# Design review: a nanobody against endonuclease YncB

The starting design was a 116-residue nanobody (VHH) directed at endonuclease YncB, a thermonuclease-family protein from the Rhizobium/Agrobacterium group. Nothing was measured experimentally; all structures and binding outcomes were computational predictions.

Target sequence: MDGQKIRIADIDTPEVGEPKCSSELALGNRATDRMLELINEGPFEIKAWPGRDADRYGRKLRVLIRDGPSLGDILVSEGLARTWSGRREPWC

Starting design: EVQLVESGGGLVQAGGSLRLSCAASGSISGVEAIGWYRQAPGKQRVVVASIRRSGRIVYSNSVKGRFTISRDNAKNTVYLQMNSLKPEDTAVYYCWLMGEGFEFYWGQGTQVTVSS

The predicted pose of the binder on its target:
Amino acid sequence: MDGQKIRIADIDTPEVGEPKCSSELALGNRATDRMLELINEGPFEIKAWPGRDADRYGRKLRVLIRDGPSLGDILVSEGLARTWSGRREPWC
Amino acid sequence: EVQLVESGGGLVQAGGSLRLSCAASGSISGVEAIGWYRQAPGKQRVVVASIRRSGRIVYSNSVKGRFTISRDNAKNTVYLQMNSLKPEDTAVYYCWLMGEGFEFYWGQGTQVTVSS
């Protein structure tokens, strides 16, 4: 109904805003490009993440689903993201 | 804290044109991507066009050649020019943006109805 703010909750991706190293920035840019390609390839659903509805900052926690698997799982299979482990882990 | 407000929707006959606008309450020059998606009743969301921070533009195949996305960073506004409209284009059109960390924002949408 109203506009919403969501965060993709099933994966961890490299930083592009404040990367710790150039390889993290490079991988993060690749992950961003790939997610946009996947989003543009066809329809998808936004589903609630099974863990919880929102984080402590009020961002809705969601996954993008296409025909069963998440778009996040595709990034993980391609080495562009990691499955969310419960915490952010370093990339370099 | 970015708010997005879509406008420009309406009723139009097949073959017609509409121009949608998306006004952002804050700067859009630094976002990772910005674009449009649509959702028809009972259907999944379909992104129709996007502009990346690099300036690269991507269209879905269903609108390529008919729709043109553009942006005016000075006005914090994104546009979608829709030509050669078909009844299949009937949907609510949402402006969206993606911040760092795959954070997505979208507005309340604007209805586009294309009659045969």

Residues are numbered sequentially along each chain, not by an antibody scheme. The binder's CDR3 ran alongside a target strand, with Phe102, Phe104 and the adjoining framework residue Trp106 forming backbone hydrogen bonds to target Ile8, Ile6 and Gln4, respectively. Binder Ala33, Arg52, Trp96 and Met98 gathered around Leu36 on a target helix, while framework Arg45 paired with the backbone of target Phe44.

## CDR3 along the target strand

The first design combined p.Arg56Thr, p.Phe102Tyr and p.Phe104Tyr. Arg56 had grazed target Glu37, Phe102 had nestled among target residues including Ile8, Ile11, Met35 and Leu75, and Phe104 had met target Ile6, Ile8 and Ile39. Benchmarked against the starting design, the variant ranked lower for predicted binding. Tyr102 hydrogen-bonded to the backbone of target Ala31 and Thr32 but lost its strand pairing, and Tyr104 kept only target Ile6. Reduced hydrophobic packing may have outweighed the new bonds.

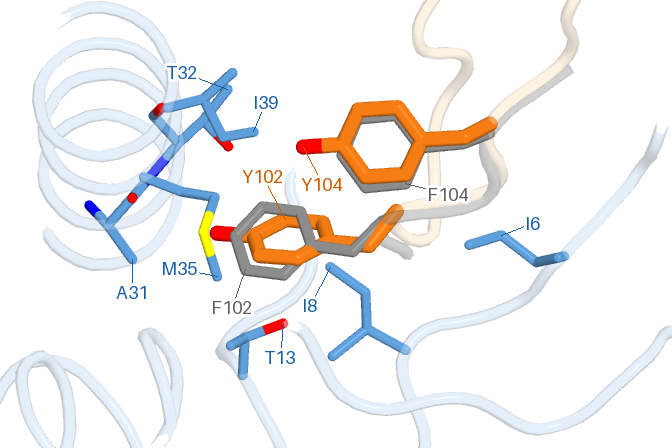
Mutations p.Phe102Tyr and p.Phe104Tyr, with old side chains in gray, new ones in orange, and target residues including Ile6, Ile8 and Met35 in blue. Dashes in these pictures mark polar contacts in a single prediction; the discussion ignores those that don't recur across predictions.

The start thus remained the incumbent, the best design so far, and received p.Glu103Gln and p.Phe104Tyr. Glu103 had formed a salt bridge with target Arg59, next to Phe104's strand contacts. This variant was predicted to show far weaker binding than the incumbent. It could not be placed reliably on the target, so the missing charge was only a possible cause.

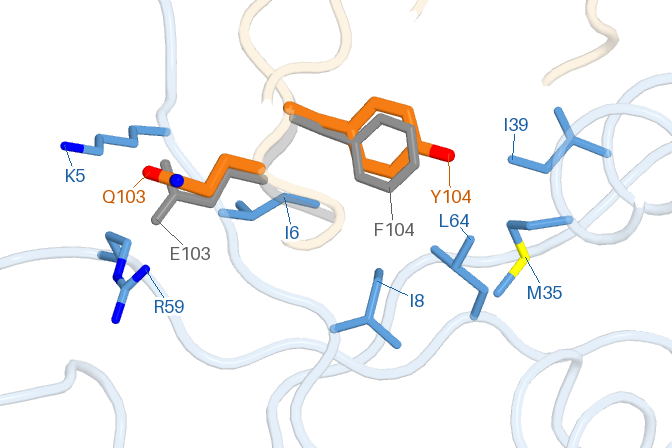
Mutations p.Glu103Gln and p.Phe104Tyr with target Lys5, Ile6, Ile8 and Arg59.

Next came p.Ala33Arg, p.Arg52Tyr and p.Phe104Ile. Ala33 and Arg52 had touched target Leu36, Arg52 had also paired with target Asp33, and Phe104 had spanned strand and helix. With these mutations, the binder was predicted to grip far worse. No dependable complex emerged to show which was responsible.

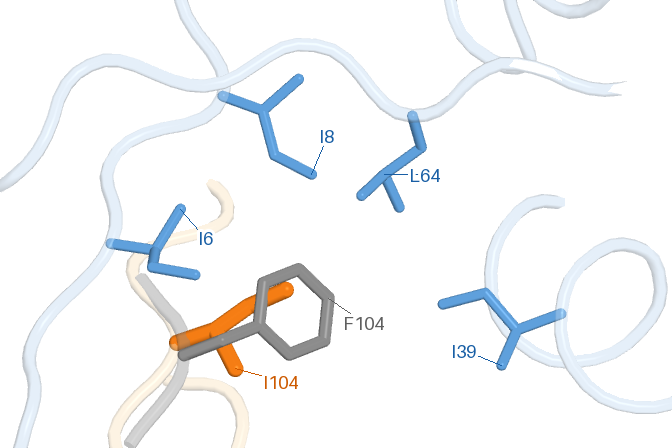
Mutation p.Phe104Ile with target Ile6, Ile8, Ile39 and Leu64.

Mutations p.Glu32Met, p.Phe102Asn and p.Phe104Trp replaced a glutamate that skimmed target Val16 and Thr32 and both phenylalanines beside target Ile8. Against the incumbent, the design ranked lower for computed binding. Met32 settled against target Val16 and Thr32, and Trp104 retained target Ile8 and Ile39, but Asn102 reached only target Ile8. A small polar amide probably filled this largely nonpolar pocket poorly.

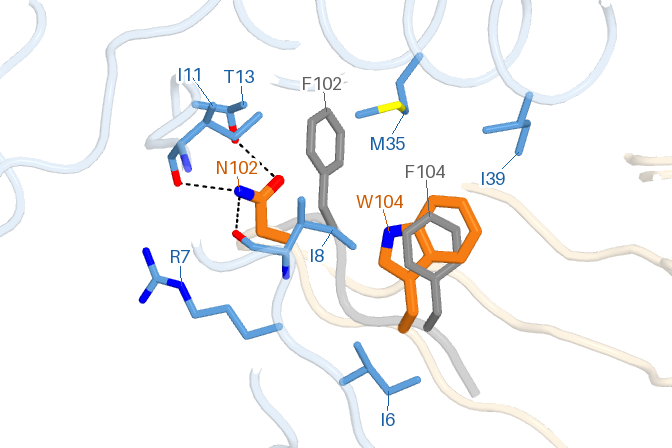
Mutations p.Phe102Asn and p.Phe104Trp with target Ile6, Ile8, Met35 and Ile39.

Another design carried p.Arg52Met, p.Phe102Met and p.Phe104Leu, replacing the partner of target Asp33 and the same two rings. It was expected to bind more strongly than the incumbent and took its place. Met52 rested on target Leu36, Met102 on target Thr13, Ala31, Thr32 and Met35, and Leu104 on target Ile6 and Ile8. Binder Glu103 gained a salt bridge to target Lys5, but other interactions disappeared, so the contacts did not readily explain the gain.

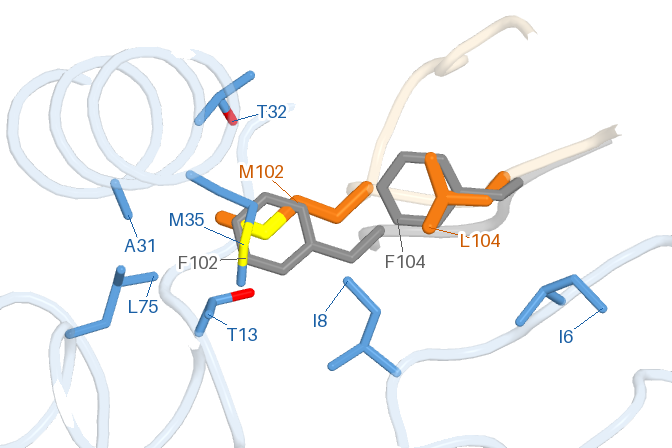
Mutations p.Phe102Met and p.Phe104Leu with target Ile6, Ile8, Thr13 and Met35.

On that background, p.Leu104Tyr and p.Tyr105His changed the leucine against target Ile6 and Ile8 and the tyrosine against target Lys5. The modelled grip was worse. His105 still touched target Lys5, while Tyr104 lost target Ile8, suggesting that a hydroxyl-bearing ring suited this nonpolar spot less well.

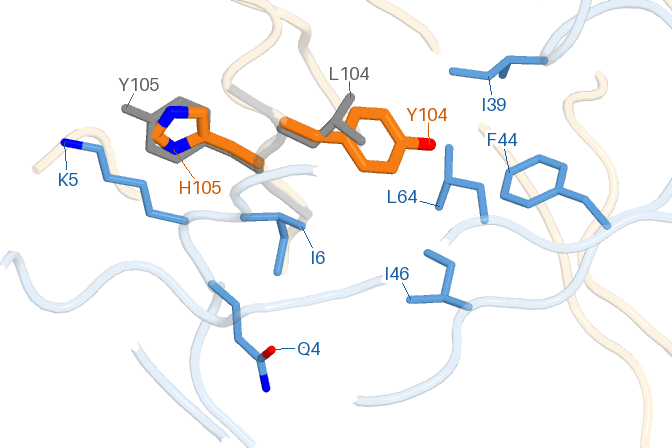
Mutations p.Leu104Tyr and p.Tyr105His with target Gln4, Lys5, Ile6 and Ile39.

## Between strand and helix

Mutations p.Met98Phe and p.Met102Tyr replaced one methionine touching only target Leu36 and another lying against target Thr13 and the helix. Benchmarked against the incumbent, this design ranked higher for predicted binding, and both mutations were carried forward. Phe98 reached target Ile8, Met35, Leu36 and Ile39. Tyr102 restored the pairing with target Ile8 and hydrogen-bonded to the backbone of target Ala31 and Thr32. Both rings plausibly tied strand to helix, though their contributions were not separated.

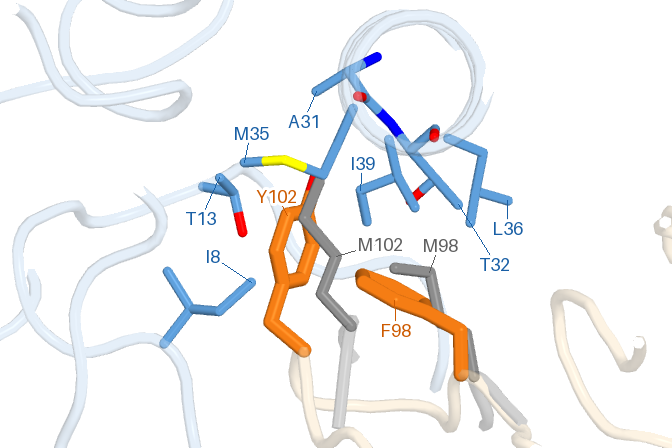
Mutations p.Met98Phe and p.Met102Tyr with target Ile8, Ala31, Thr32, Met35 and Leu36.

The following design restored starting residues through p.Phe98Met, p.Tyr102Phe and p.Leu104Phe, replacing both bridging rings and the leucine on target Ile6. Its binding was expected to be weaker than the incumbent's. Phe102 and Phe104 packed broadly, but Met98 reached only target Leu36 and position 102 no longer hydrogen-bonded to the helix. The extra packing apparently did not compensate.

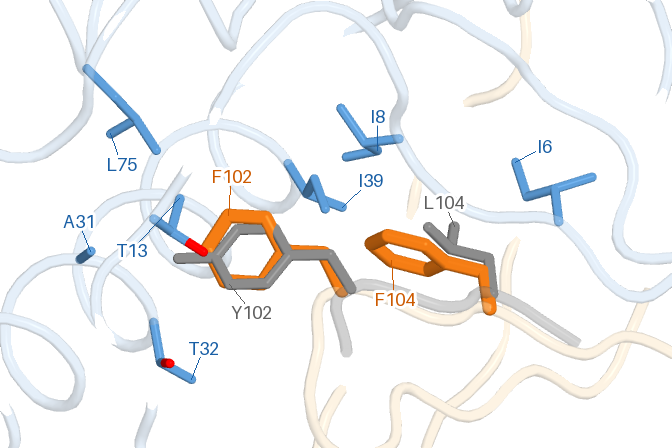
Mutations p.Tyr102Phe and p.Leu104Phe with target Ile6, Ile8, Ala31 and Thr32.

Mutations p.Ser50His, p.Phe98Ile and p.Tyr105Leu altered the serine bonded to target Asn40, the ring spanning target Ile8 and the helix, and the tyrosine on target Lys5. With them, the binder was predicted to grip far worse. His50 and Leu105 kept their partners, whereas Ile98 retained only target Leu36, and binder Val58 left target Asn40. Shorter reach at position 98 was a likely contributor.

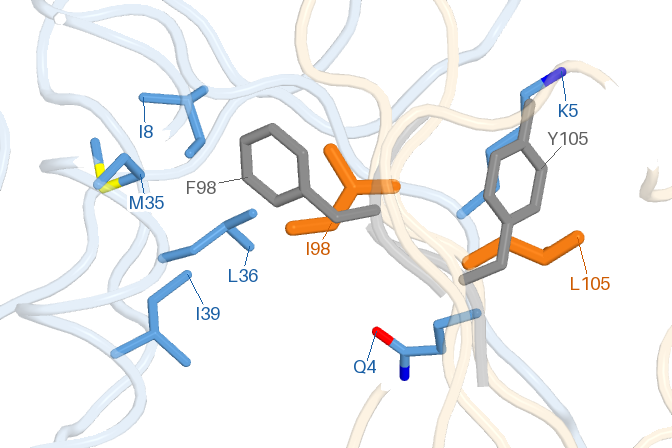
Mutations p.Phe98Ile and p.Tyr105Leu with target Lys5, Ile8, Leu36 and Ile39.

Next were p.Glu103Tyr, p.Leu104Val and p.Tyr105Arg. Glu103 had contacted target Arg7 and Arg59, Leu104 target Ile6, and Tyr105 target Lys5. The variant ranked about equally for computed binding, and the incumbent stayed. Tyr103 lay against target Lys5 and Arg59, Val104 preserved the strand pairing, and Arg105 made only glancing contact. This stretch seemed tolerant, perhaps because aromatic packing replaced the salt bridge.

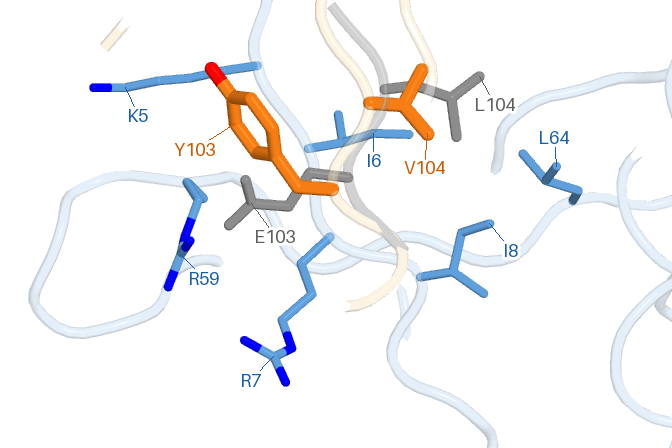
Mutations p.Glu103Tyr and p.Leu104Val with target Lys5, Ile6, Arg7 and Arg59.

The pair p.Phe98Ser and p.Leu104Ile changed the ring on the helix's hydrophobic face and the leucine on target Ile6. This variant was expected to bind far more weakly than the incumbent. Its placement was too uncertain to read contacts. Losing the ring was a plausible cause, although Ile104 had also appeared in an earlier design that could not be placed.

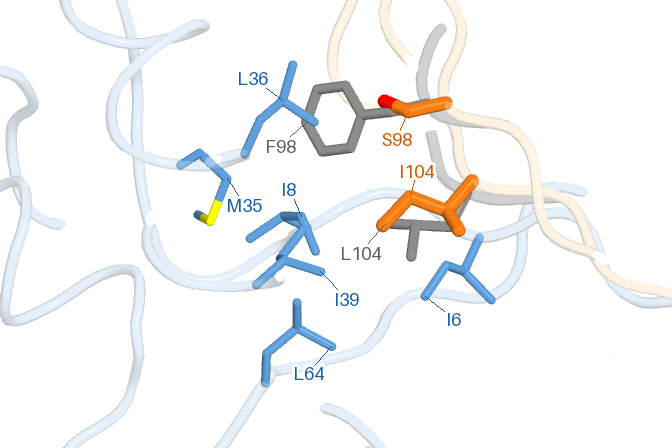
Mutations p.Phe98Ser and p.Leu104Ile with target Ile6, Ile8, Met35 and Leu36.

## The CDR3 tip and its surroundings

Mutations p.Glu32Gln and p.Gly101Glu changed a glutamate resting on target Thr32 and a glycine that brushed target Arg7. With both, the binder was predicted to grip better, and it became the incumbent. Gln32 kept the same contact, while Glu101 made a backbone hydrogen bond with target Arg7 and a salt bridge with target Arg59. An added acid beside these basic residues probably helped, though removing the charge at binder position 32 may also have mattered.

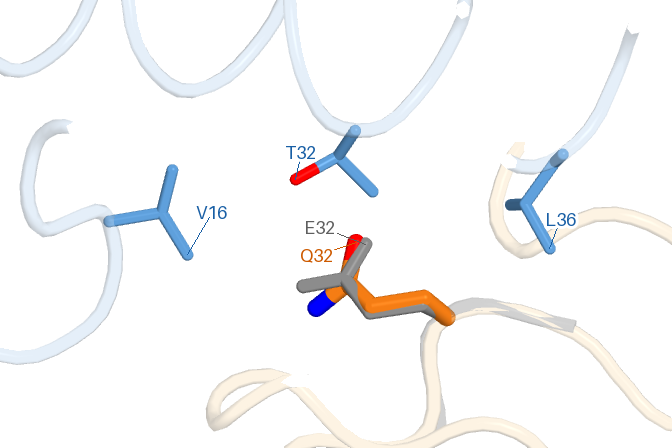
Mutation p.Glu32Gln with target Val16, Thr32 and Leu36.

Then p.Glu101Asp and p.Tyr102Val replaced that partner of target Arg59 and the tyrosine linking target Ile8 to the helix. Against the incumbent, the design ranked far lower for predicted binding. Asp101 lost the salt bridge and sat near the like charge of target Glu15, while Val102 kept the packing without the hydrogen bonds. Both side chains may have been too short.

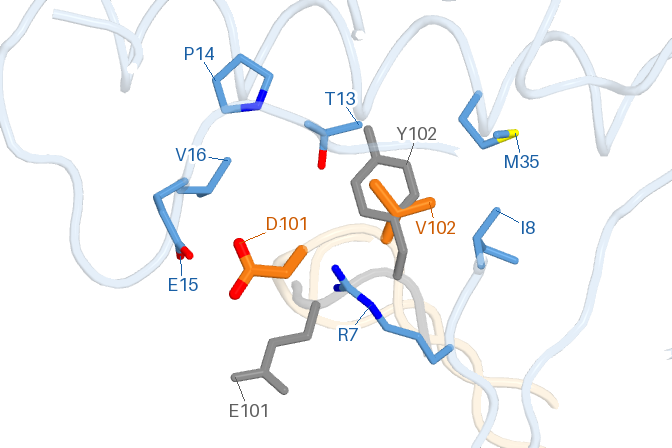
Mutations p.Glu101Asp and p.Tyr102Val with target Arg7, Ile8, Glu15 and Met35.

A further design combined p.Arg53Lys, p.Glu101Leu and p.Tyr102Leu. Arg53 had scarcely reached target Asn29, while Glu101 and Tyr102 had engaged target Arg59 and the helix backbone, respectively. The variant was expected to show far weaker binding than the incumbent. Lys53 found no lasting partner. The leucines maintained the backbone bonds to the strand but lost the salt bridge and helix contacts, suggesting that strand pairing alone was insufficient.

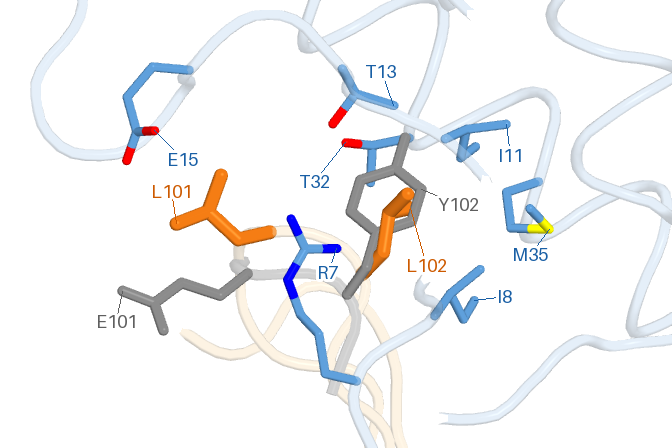
Mutations p.Glu101Leu and p.Tyr102Leu with target Arg7, Ile8, Ile11 and Thr13.

Mutations p.Phe98Leu and p.Tyr102Phe changed the rings that shared target Ile8 and Met35. The modelled grip was far worse. Leu98 touched only target Leu36, Phe102 lacked the tyrosine's hydrogen bonds, and binder Glu103 lost its bridge to target Arg59. Even these conservative substitutions appeared to undo the link between strand and helix.

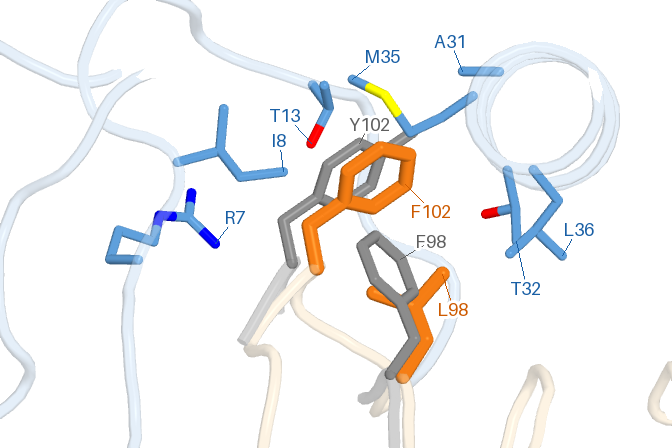
Mutations p.Phe98Leu and p.Tyr102Phe with target Ile8, Thr32, Met35 and Leu36.

Mutations p.Gln32Lys, p.Tyr102His and p.Leu104Phe altered residues touching target Thr32, the pocket beside target Met35, and target Ile6, respectively. Benchmarked against the incumbent, the variant ranked far lower for computed binding. Lys32 kept its contact and Phe104 added target Phe44 and Ile46, but binder Trp96 left target Leu36. His102 packed like tyrosine without bonding to the helix backbone, possibly for lack of reach.

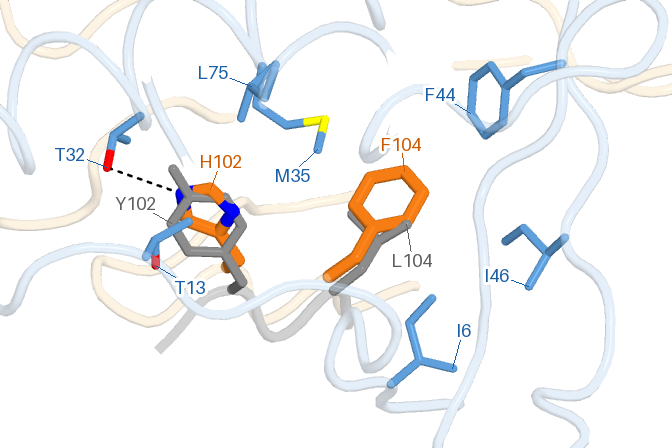
Mutations p.Tyr102His and p.Leu104Phe with target Ile6, Met35, Phe44 and Ile46.

The combination p.Arg53Asp, p.Tyr102Leu and p.Tyr105Phe replaced the arginine near target Asn29, the helix-bonded tyrosine and the tyrosine on target Lys5. It was predicted to show far weaker binding than the incumbent. Asp53 had no stable contact and Phe105 stayed on target Lys5. Leu102 again lost the helix, the likeliest cause, although binder Glu101 also came close to the negatively charged target Glu15.

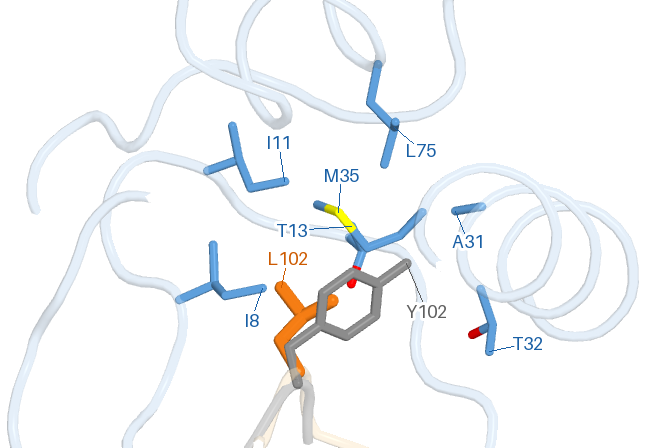
Mutation p.Tyr102Leu with target Ile8, Ile11, Thr13, Ala31 and Thr32.

## The whole interface

The best design carried p.Glu32Gln, p.Arg52Met, p.Met98Phe, p.Gly101Glu, p.Phe102Tyr and p.Phe104Leu. It ranked far above the start for predicted binding, with a confidently modelled interface.

Final design: EVQLVESGGGLVQAGGSLRLSCAASGSISGVQAIGWYRQAPGKQRVVVASIMRSGRIVYSNSVKGRFTISRDNAKNTVYLQMNSLKPEDTAVYYCWLFGEEYELYWGQGTQVTVSS

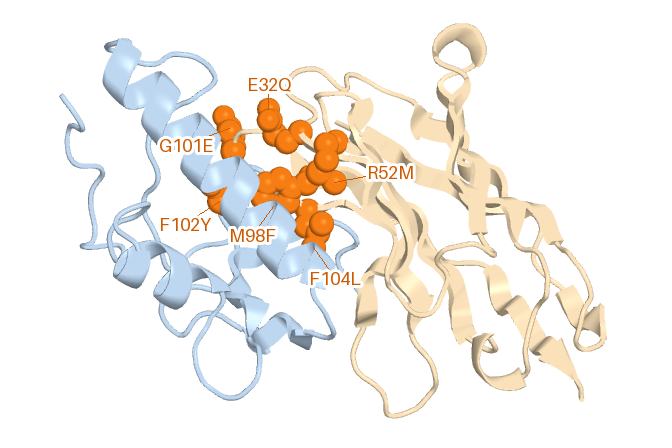
The final complex, with the target in pale blue, the binder in pale orange and side chains that differ from the start as orange spheres.

The predictions favored a binder that paired its backbone with the target strand through positions 102, 104 and 106 while reaching across to the helix. That meant phenylalanine at 98, covering target Ile8, Met35, Leu36 and Ile39, and tyrosine at 102, combining packing with hydrogen bonds to the helix backbone. Glutamate at 101 suited target Arg59, and binder Arg45 and Ser50 retained their bonds to target Phe44 and Asn40. Leucine was favored at 104, with valine tolerated alongside changes at 103 and 105.

Because mutations always came in groups, these preferences remained inferences. On that footing, the predictions argued against smaller or nonaromatic residues at 98, aspartate or leucine at 101, replacing Tyr102 once Phe98 was present, and tyrosine, tryptophan or isoleucine at 104.